# Fitting a nanobody to the helices and strand of an IS110 transposase

This site on an IS110 family transposase from Actinomycetes poses a mixed chemical problem. Greasy and aromatic helical side chains need nonpolar cover, while the strand beside them offers backbone groups that need precisely placed hydrogen bonds. The binder is a 126-residue nanobody. Every structure and effect on binding described here is computed rather than measured.

Target sequence: MEIVYPRVAAIDVHKKQVTVAIRTPGERAGQRRQQVRKLPTYHRSLREMAAWLVEQGVTHVAMEATGIYWKPVFHALSETDAGPLRP

Starting nanobody: QVQLVESGGGSVQAGGSLRLSCAASGNTSSLQLLGWFRQAPGKEREGVAALSRVGGSTYYADSVKGRFTVSLDNAKNTVYLQMNSLKPEDTALYYCAAAHFVIFGGPLREEPYSYWGQGTQVTVSA

Predicted starting complex, target first:
């Protein structure tokens, strides 16, 4: 039996671009909504992505990245609720 | 904001046990991953154990599997680390940490963790 989390994100990390997809419950029972964004791998864009994931109630994140490109994404995810952008 | 306060550290002889506690306060409802990290003198901080609130999954570093158990008391907003069969190499400053997201494949990586406690010292003598 497979565990299914209702609010999840998948993040595909490349050097200059990140593709983030979220899957959340749809309006009808058993339906799923998917939203996809592509954004540059700039610090500000990653912070906005992280804020979006919080707004959507995402709990679980799958990430695919090669080499060190995951690091700025992980860092942005940690800054969601604390840091200079949230006085 | 979230505050994390560790307690339960101390000195123990090899083979002994300690239980660390981490009390979380503030706006904790969005925290999905609770973890324990440690830093020995002159070494990099490393992930020890973590627990996801949704699904209750636990994660352990290979060096502590079978000896340490992480658990959560939701009513008290307190995460515990039960440490058994302690060894001198377990000597370290132990930190509680919390994250908003469970990142598959990465619960013991420190980078996604948003909140950190001040640390509690564990010393294991031979």
């Amino acid at each position: 039996m497979e565990i299914v989390y209702p609010r999840v994100a998948a993040i595909d990390v490349h050097k200059k671009q990140v593709t983030v997809a979220i899957r959340t419950p749809g309006e009808r029972a058993g339906q799923r909504r998917q939203q996809v964004r592509k954004l540059p791998t700039y610090h500000r864009s990653l912070r906005e992505m992280a804020a979006w994931l919080v707004e959507q109630g995402v709990t679980h994140v799958a990430m695919e990245a090669t080499g060190i490109y995951w690091k700025p994404v992980f860092h942005a995810l940690s800054e969601t609720d604390a840091g200079p952008l949230r006085p | 904001q979230v505050q994390l306060v560790e307690s339960g550290g101390g000195s123990v002889q090899a083979g002994g046990s300690l239980r660390l506690s981490c009390a979380a306060s503030g706006n904790t409802s969005s925290l999905q991953l609770l973890g324990w990290f440690r830093q020995a003198p002159g070494k990099e901080r490393e992930g020890v154990a973590a627990l996801s609130r949704v699904g209750g999954s636990t994660y352990y570093a290979d060096s502590v599997k079978g000896r340490f158990t992480v658990s959560l008391d939701n009513a008290k907003n307190t995460v515990y680390l039960q440490m058994n069969s302690l060894k001198p190499e377990d000597t370290a400053l132990y930190y509680c940490a919390a994250a908003h997201f469970v990142i598959f494949g990465g619960p013991l990586r420190e980078e996604p963790y948003s909140y950190w406690g001040q640390g509690t010292q564990v010393t294991v003598s031979a």

Numbering runs sequentially along each chain, not by an antibody scheme. Initially, CDR3 makes most of the contacts: binder residues 102 and 104 pair with the target's backbone, F101 sits among hydrophobic side chains, and residues 111 to 115 reach from target W70 to D81. All mutations are in the binder.

## 1. F101->W/Y115->R

Once F101->W/Y115->R is introduced, the predicted interaction weakens, and the model cannot place the binder reliably. In CDR3, F101 packs against target L53, V54, V58, V61 and L77, while Y115 hydrogen-bonds to target D81. Arginine could in principle pair with that aspartate, and tryptophan may be too bulky, but the two effects cannot be separated.

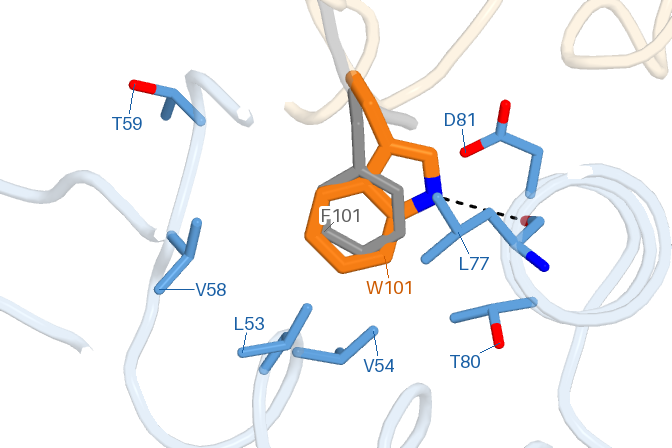
F101->W near target L53, V54, V58 and L77, with the old side chain gray, the new one orange and target residues blue. The close-ups each come from a single predicted structure, whose polar contacts are dashed; the text goes by what most predictions agree on, which may be fewer bonds.

## 2. V102->L/I103->M

Compared with the starting design, V102->L/I103->M is predicted to reduce affinity, and no dependable pose emerges. V102 makes backbone hydrogen bonds to target T59 and V61 and packs on H60; I103 touches target F74. Both original residues are beta-branched and favor an extended chain, so replacing them may loosen the strand pairing.

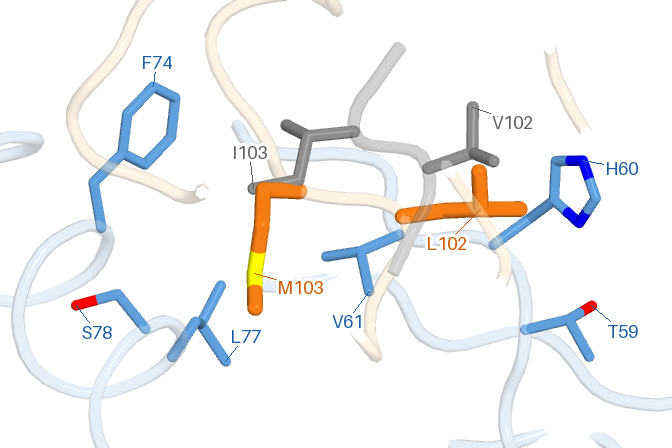
V102->L/I103->M laid onto the earlier pose, with target T59, H60, V61 and F74.

## 3. E111->I/S114->N

Relative to the starting design, E111->I/S114->N makes a poorer predicted binder, with an uncertain placement. In CDR3, E111 lies against target W70 and F74, and S114 hydrogen-bonds to the backbone of target S78. Isoleucine looks suited to aromatic neighbors, but it may lack glutamate's reach, and asparagine would shift the hydrogen-bond donor.

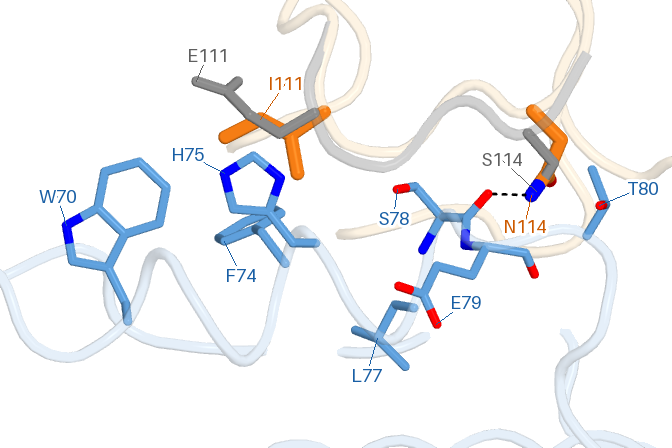
E111->I/S114->N beside target W70, F74 and S78.

## 4. F101->V

According to the structural model, F101->V decreases binding and leaves the complex ill defined. This single mutation isolates the phenylalanine's role. Valine is still hydrophobic, but probably too short to span the cluster from target L53 and V54 across to L77.

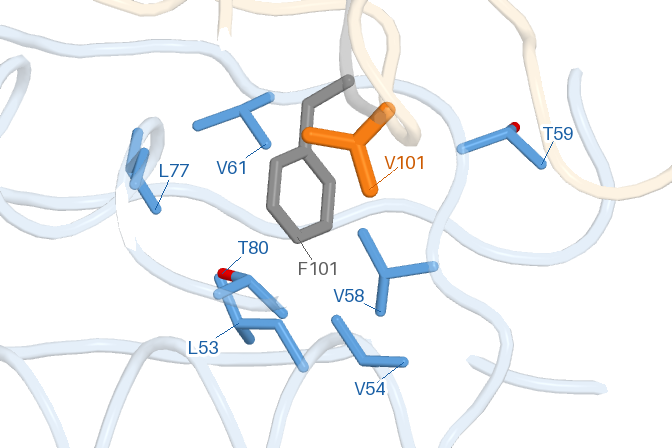
F101->V laid onto the earlier pose, among target L53, V54, V58, V61 and L77.

## 5. V102->F/Y113->D

Honestly, the V102->F/Y113->D mutant looks like a step backward in the prediction, which settles on no clear pose. A ring at 102 could crowd target H60 and disturb the backbone pairing. Y113 only grazes target S78, but a charge there might alter CDR3 itself.

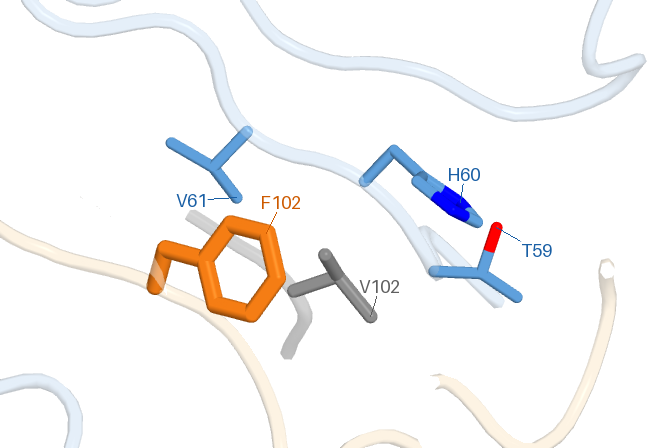
V102->F laid onto the earlier pose, beside target T59, H60 and V61.

## 6. E111->L/Y115->K

The E111->L/Y115->K variant has been compared with the starting design. Its predicted binding is worse, and its position is unresolved. Leucine offers target W70 and F74 a greasy partner, and lysine offers D81 a countercharge in place of tyrosine's hydrogen bond. Matching chemical types is apparently not enough.

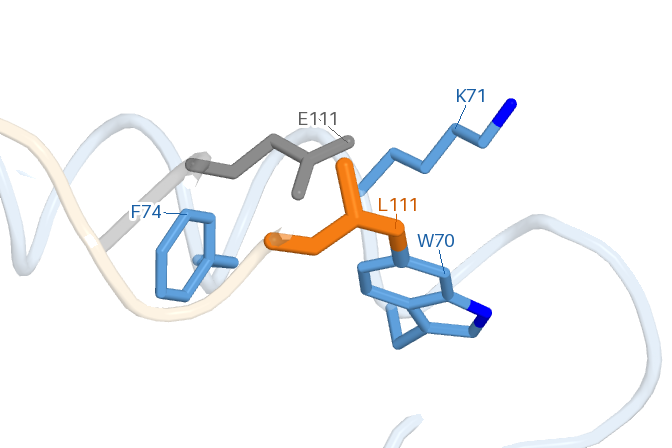
E111->L near target W70, K71 and F74.

## 7. S57->I/S114->D

With S57->I/S114->D introduced, the modelled interaction weakens and no trustworthy pose remains. S57, in CDR2, just brushes target Y5, so there is little contact to lose. Aspartate at 114 cannot donate a side-chain hydrogen bond to the target's S78 backbone and brings negative charge near E79, a plausible cost.

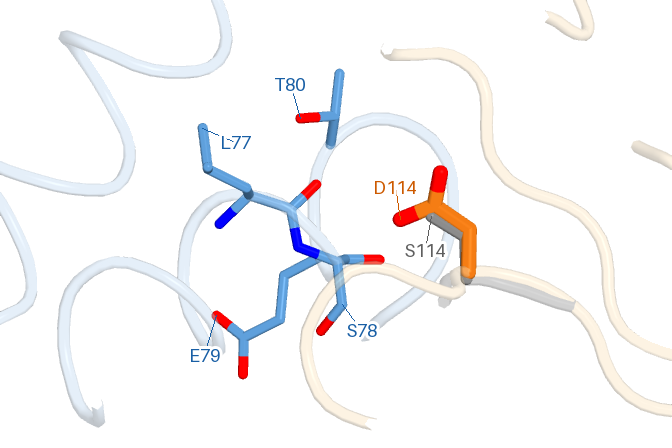
S114->D laid onto the earlier pose, near target L77, S78, E79 and T80.

## 8. S57->M/S114->Y

S57->M/S114->Y is predicted to lower affinity relative to the starting design, and the binder's placement is doubtful. Both small serines become bulky, one at the fringe near target Y5 and one against S78. Tyrosine keeps a hydroxyl, but probably holds it too far out to reproduce serine's hydrogen bond.

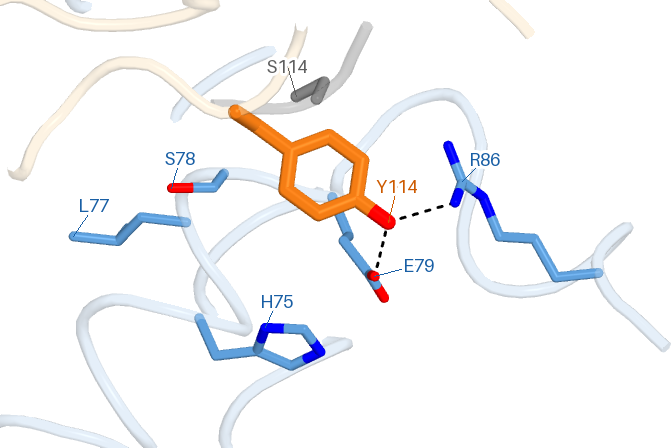
S114->Y near target H75, L77, S78 and E79.

## 9. G106->M

Relative to the starting design, G106->M makes a far better predicted binder. Glycine in this part of CDR3 has no lasting target contact, whereas methionine packs on target F74. Binder H100 also gains a hydrogen bond to target T80, and F101 now touches that threonine. The flexible, nonpolar side chain probably adds cover to the ring and may steady the loop. This becomes the best design so far.

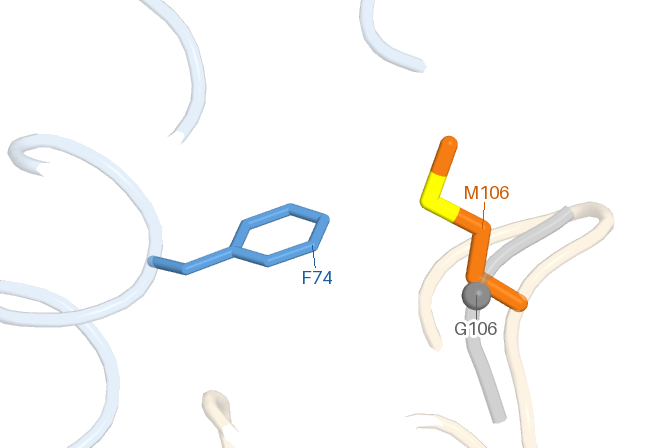
G106->M beside target F74.

## 10. S30->D/S114->Y

In the structural model, S30->D/S114->Y decreases binding against the M106 design. Position 30 in CDR1 goes from no steady contact to grazing target V54. Y114 packs on target S78 and E79 but gives up serine's hydrogen bond. The H100 bond to target T80, the Y115 bond to D81 and I103's packing on V61 also disappear, which the new contacts apparently cannot repay.

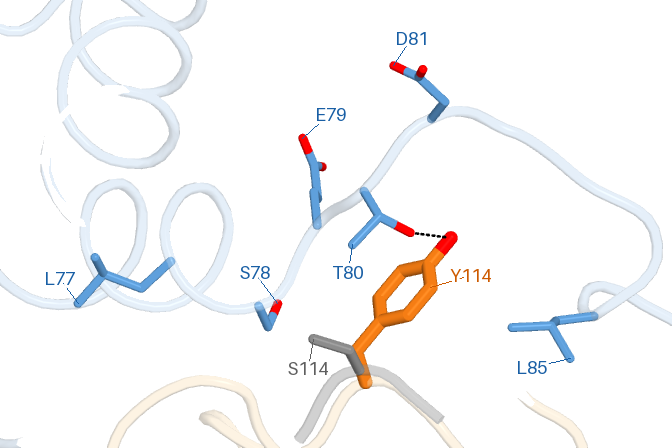
S114->Y near target S78, E79, T80 and D81.

## 11. F104->Q/S114->Y

The F104->Q/S114->Y mutant looks like a large step backward in predicted binding, with no credible pose. F104 covers target Y5, H60, V61 and A62 while bonding to the V61 backbone. A polar amide is probably a poor substitute on that surface, though Y114 may share the blame.

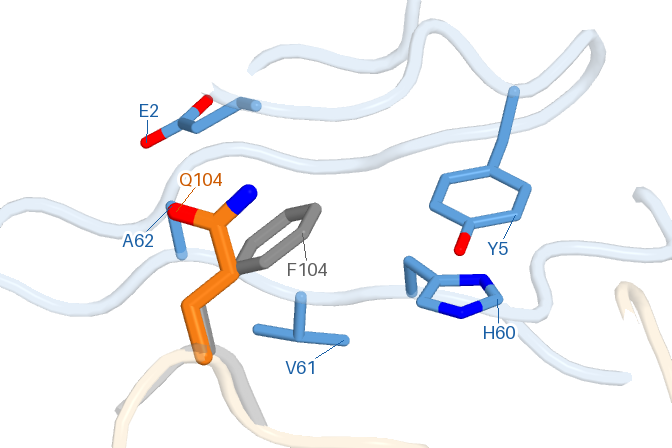
F104->Q near target Y5, H60, V61 and A62.

## 12. Q32->N/V54->G

The Q32->N/V54->G variant has been compared with the best design so far. Its predicted binding is better, and both mutations are kept. The shorter amide in CDR1 still packs on target T59. Binder V54, in CDR2, touches target Y5, T59 and H60, and glycine gives all of that up. The contacts do not explain the gain; relief of crowding is one possibility.

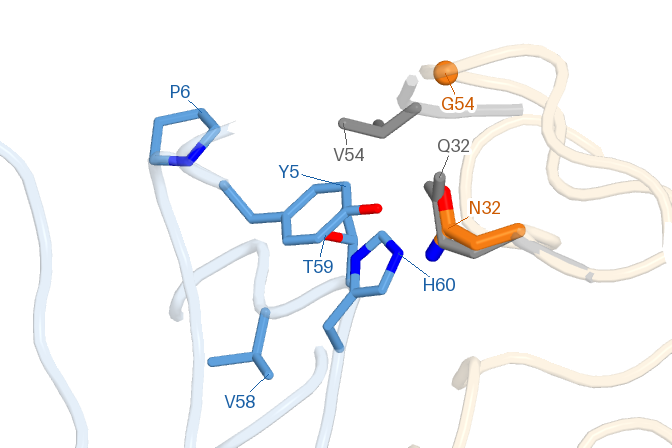
Q32->N/V54->G near target Y5, T59 and H60.

## 13. R109->I/Y113->N

Once R109->I/Y113->N is introduced, the predicted interaction weakens sharply and the pose becomes unreliable. R109, in CDR3, lies on target W70, where a long cationic side chain suits the indole ring. Isoleucine offers neither the reach nor the charge. Y113 hardly meets target S78, though its replacement could also contribute.

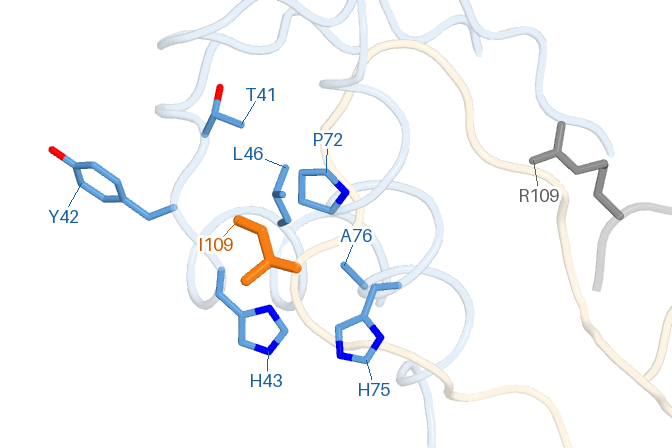
R109->I laid onto the earlier pose, with target Y42, H43, P72 and H75.

## 14. N32->L/Y115->H

Compared with the best design so far, N32->L/Y115->H is predicted to reduce affinity greatly. Leucine keeps the contact with target T59, but the shorter histidine loses tyrosine's hydrogen bond and packing with D81. Binder S114 also loses its bond to target S78, and H100 its packing on T80. This points toward position 115, without isolating it.

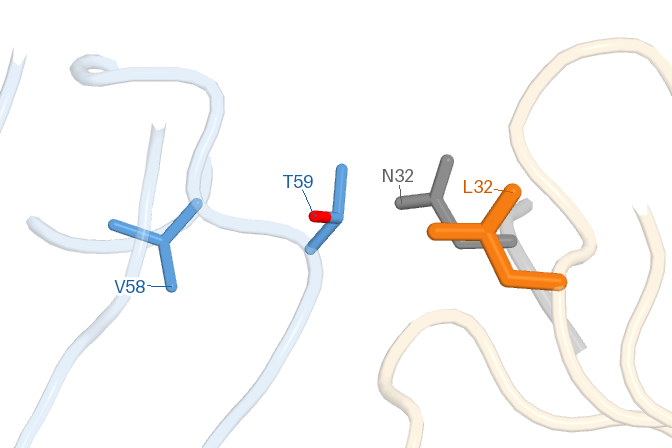
N32->L beside target V58 and T59.

## 15. F101->L/P112->M

Relative to the best design so far, F101->L/P112->M makes a much poorer predicted binder that the model cannot position with confidence. Leucine may underfill the hydrophobic cluster around target V58 and L77. P112 packs on target F74, and replacing it also removes a backbone constraint that may shape CDR3.

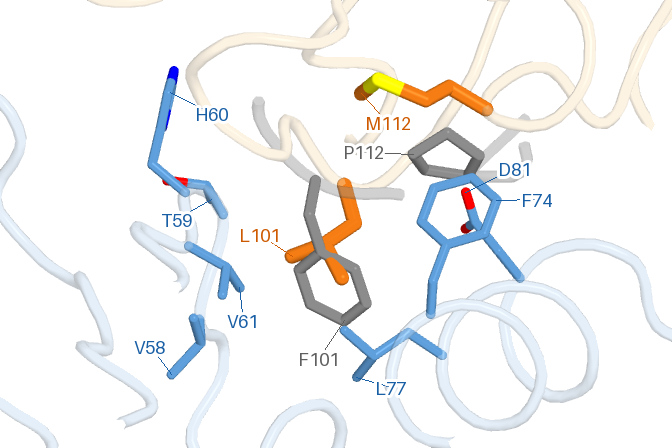
F101->L/P112->M near target V58, V61, F74 and L77.

## 16. F104->W/S114->P

According to the structural model, F104->W/S114->P greatly decreases binding. Tryptophan keeps the backbone bond to target V61 and touches A62, but loses the packing on Y5, H60 and V61. Proline touches target S78, E79 and T80 without serine's hydrogen bond, and H100 slips off T80. New contacts elsewhere (binder S57 to target Y5, I103 to L77 and Y115 to T80) evidently do not compensate.

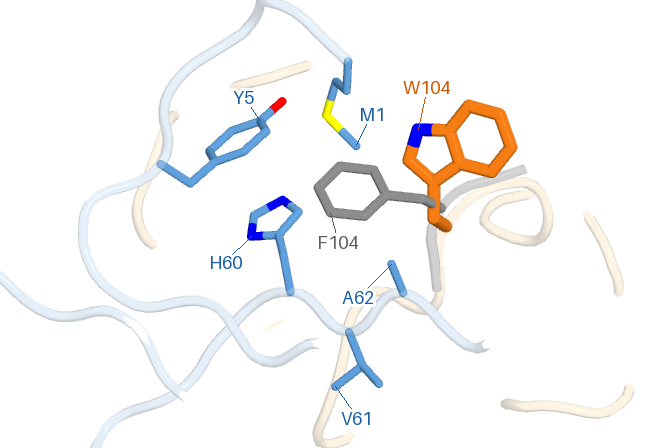
F104->W near target Y5, H60, V61 and A62.

## 17. F104->M/Y113->V

Honestly, the F104->M/Y113->V mutant looks like an improvement in predicted binding, and both mutations are carried forward. Methionine retains phenylalanine's contacts with target Y5, H60, V61 and A62, including the backbone bond, perhaps fitting more easily. Valine, like tyrosine, only skims target S78. Binder S57 gains a hydrogen bond to target H60, while S114 loses its packing on S78. Neither mutation can be credited alone.

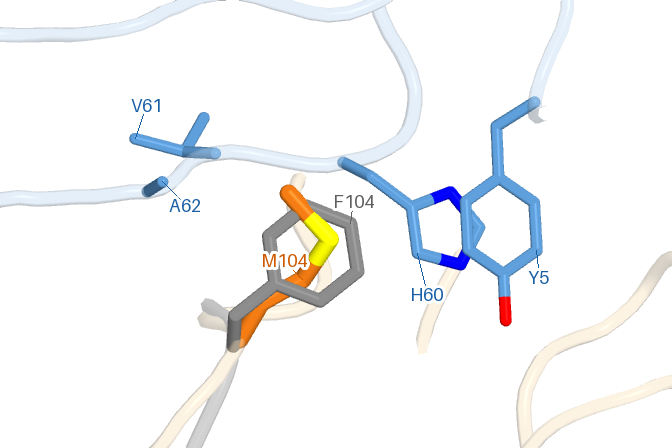
F104->M against target Y5, H60, V61 and A62.

## 18. M104->A/R109->Y

The M104->A/R109->Y variant has been compared with the best design so far. Its predicted binding is worse. Alanine keeps the backbone bond to target V61 and the contact with A62, but stops packing on Y5, H60 and V61. Tyrosine touches target F74 alone, where arginine also reaches W70, and S57 loses its bond to H60. Both mutations leave target surface uncovered, the likely cost.

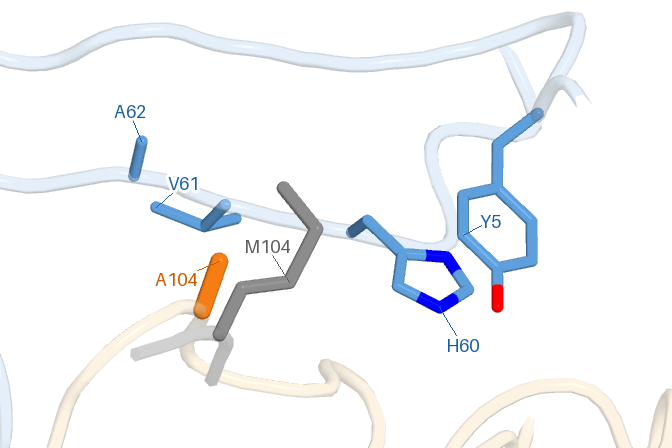
M104->A near target Y5, H60, V61 and A62.

## What this target wants

The best design overall carries Q32->N/V54->G/F104->M/G106->M/Y113->V. It has a confidently modelled interface and is predicted to bind far better than the start.

Final nanobody: QVQLVESGGGSVQAGGSLRLSCAASGNTSSLNLLGWFRQAPGKEREGVAALSRGGGSTYYADSVKGRFTVSLDNAKNTVYLQMNSLKPEDTALYYCAAAHFVIMGMPLREEPVSYWGQGTQVTVSA

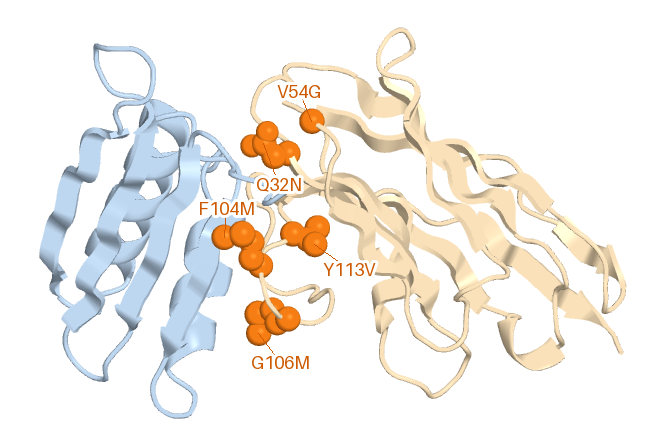
The final complex, with the target pale blue, the binder pale orange and the side chains that differ from the start as orange spheres.

The predictions favor a CDR3 that pairs through the backbone of residues 102 and 104 with target T59 and V61, keeping beta-branched V102 and I103. Position 101 favors phenylalanine in the hydrophobic cluster. Position 104 favors a nonpolar side chain that covers target Y5 and H60, as methionine and phenylalanine do and tryptophan and alanine do not.

Target F74 is best served by cover from binder I103, M106, R109, E111 and P112, with R109 and E111 also reaching W70. Methionine at 106 is the only gain traced to a single mutation. At the polar edge, the predictions favor serine at 114 for the target's S78 backbone, and Y115 alongside H100 for D81. The other loops contribute more lightly, with N32 on target T59 and S57 bonding to H60, while binder position 54 needs no side chain.

The models argue against resizing F101, making 104 polar, and trading the hydrogen bonds at 114 and 115 for bulk or charge. Most of these cautions come from paired mutations, so they are less certain than the lessons of F101->V and G106->M.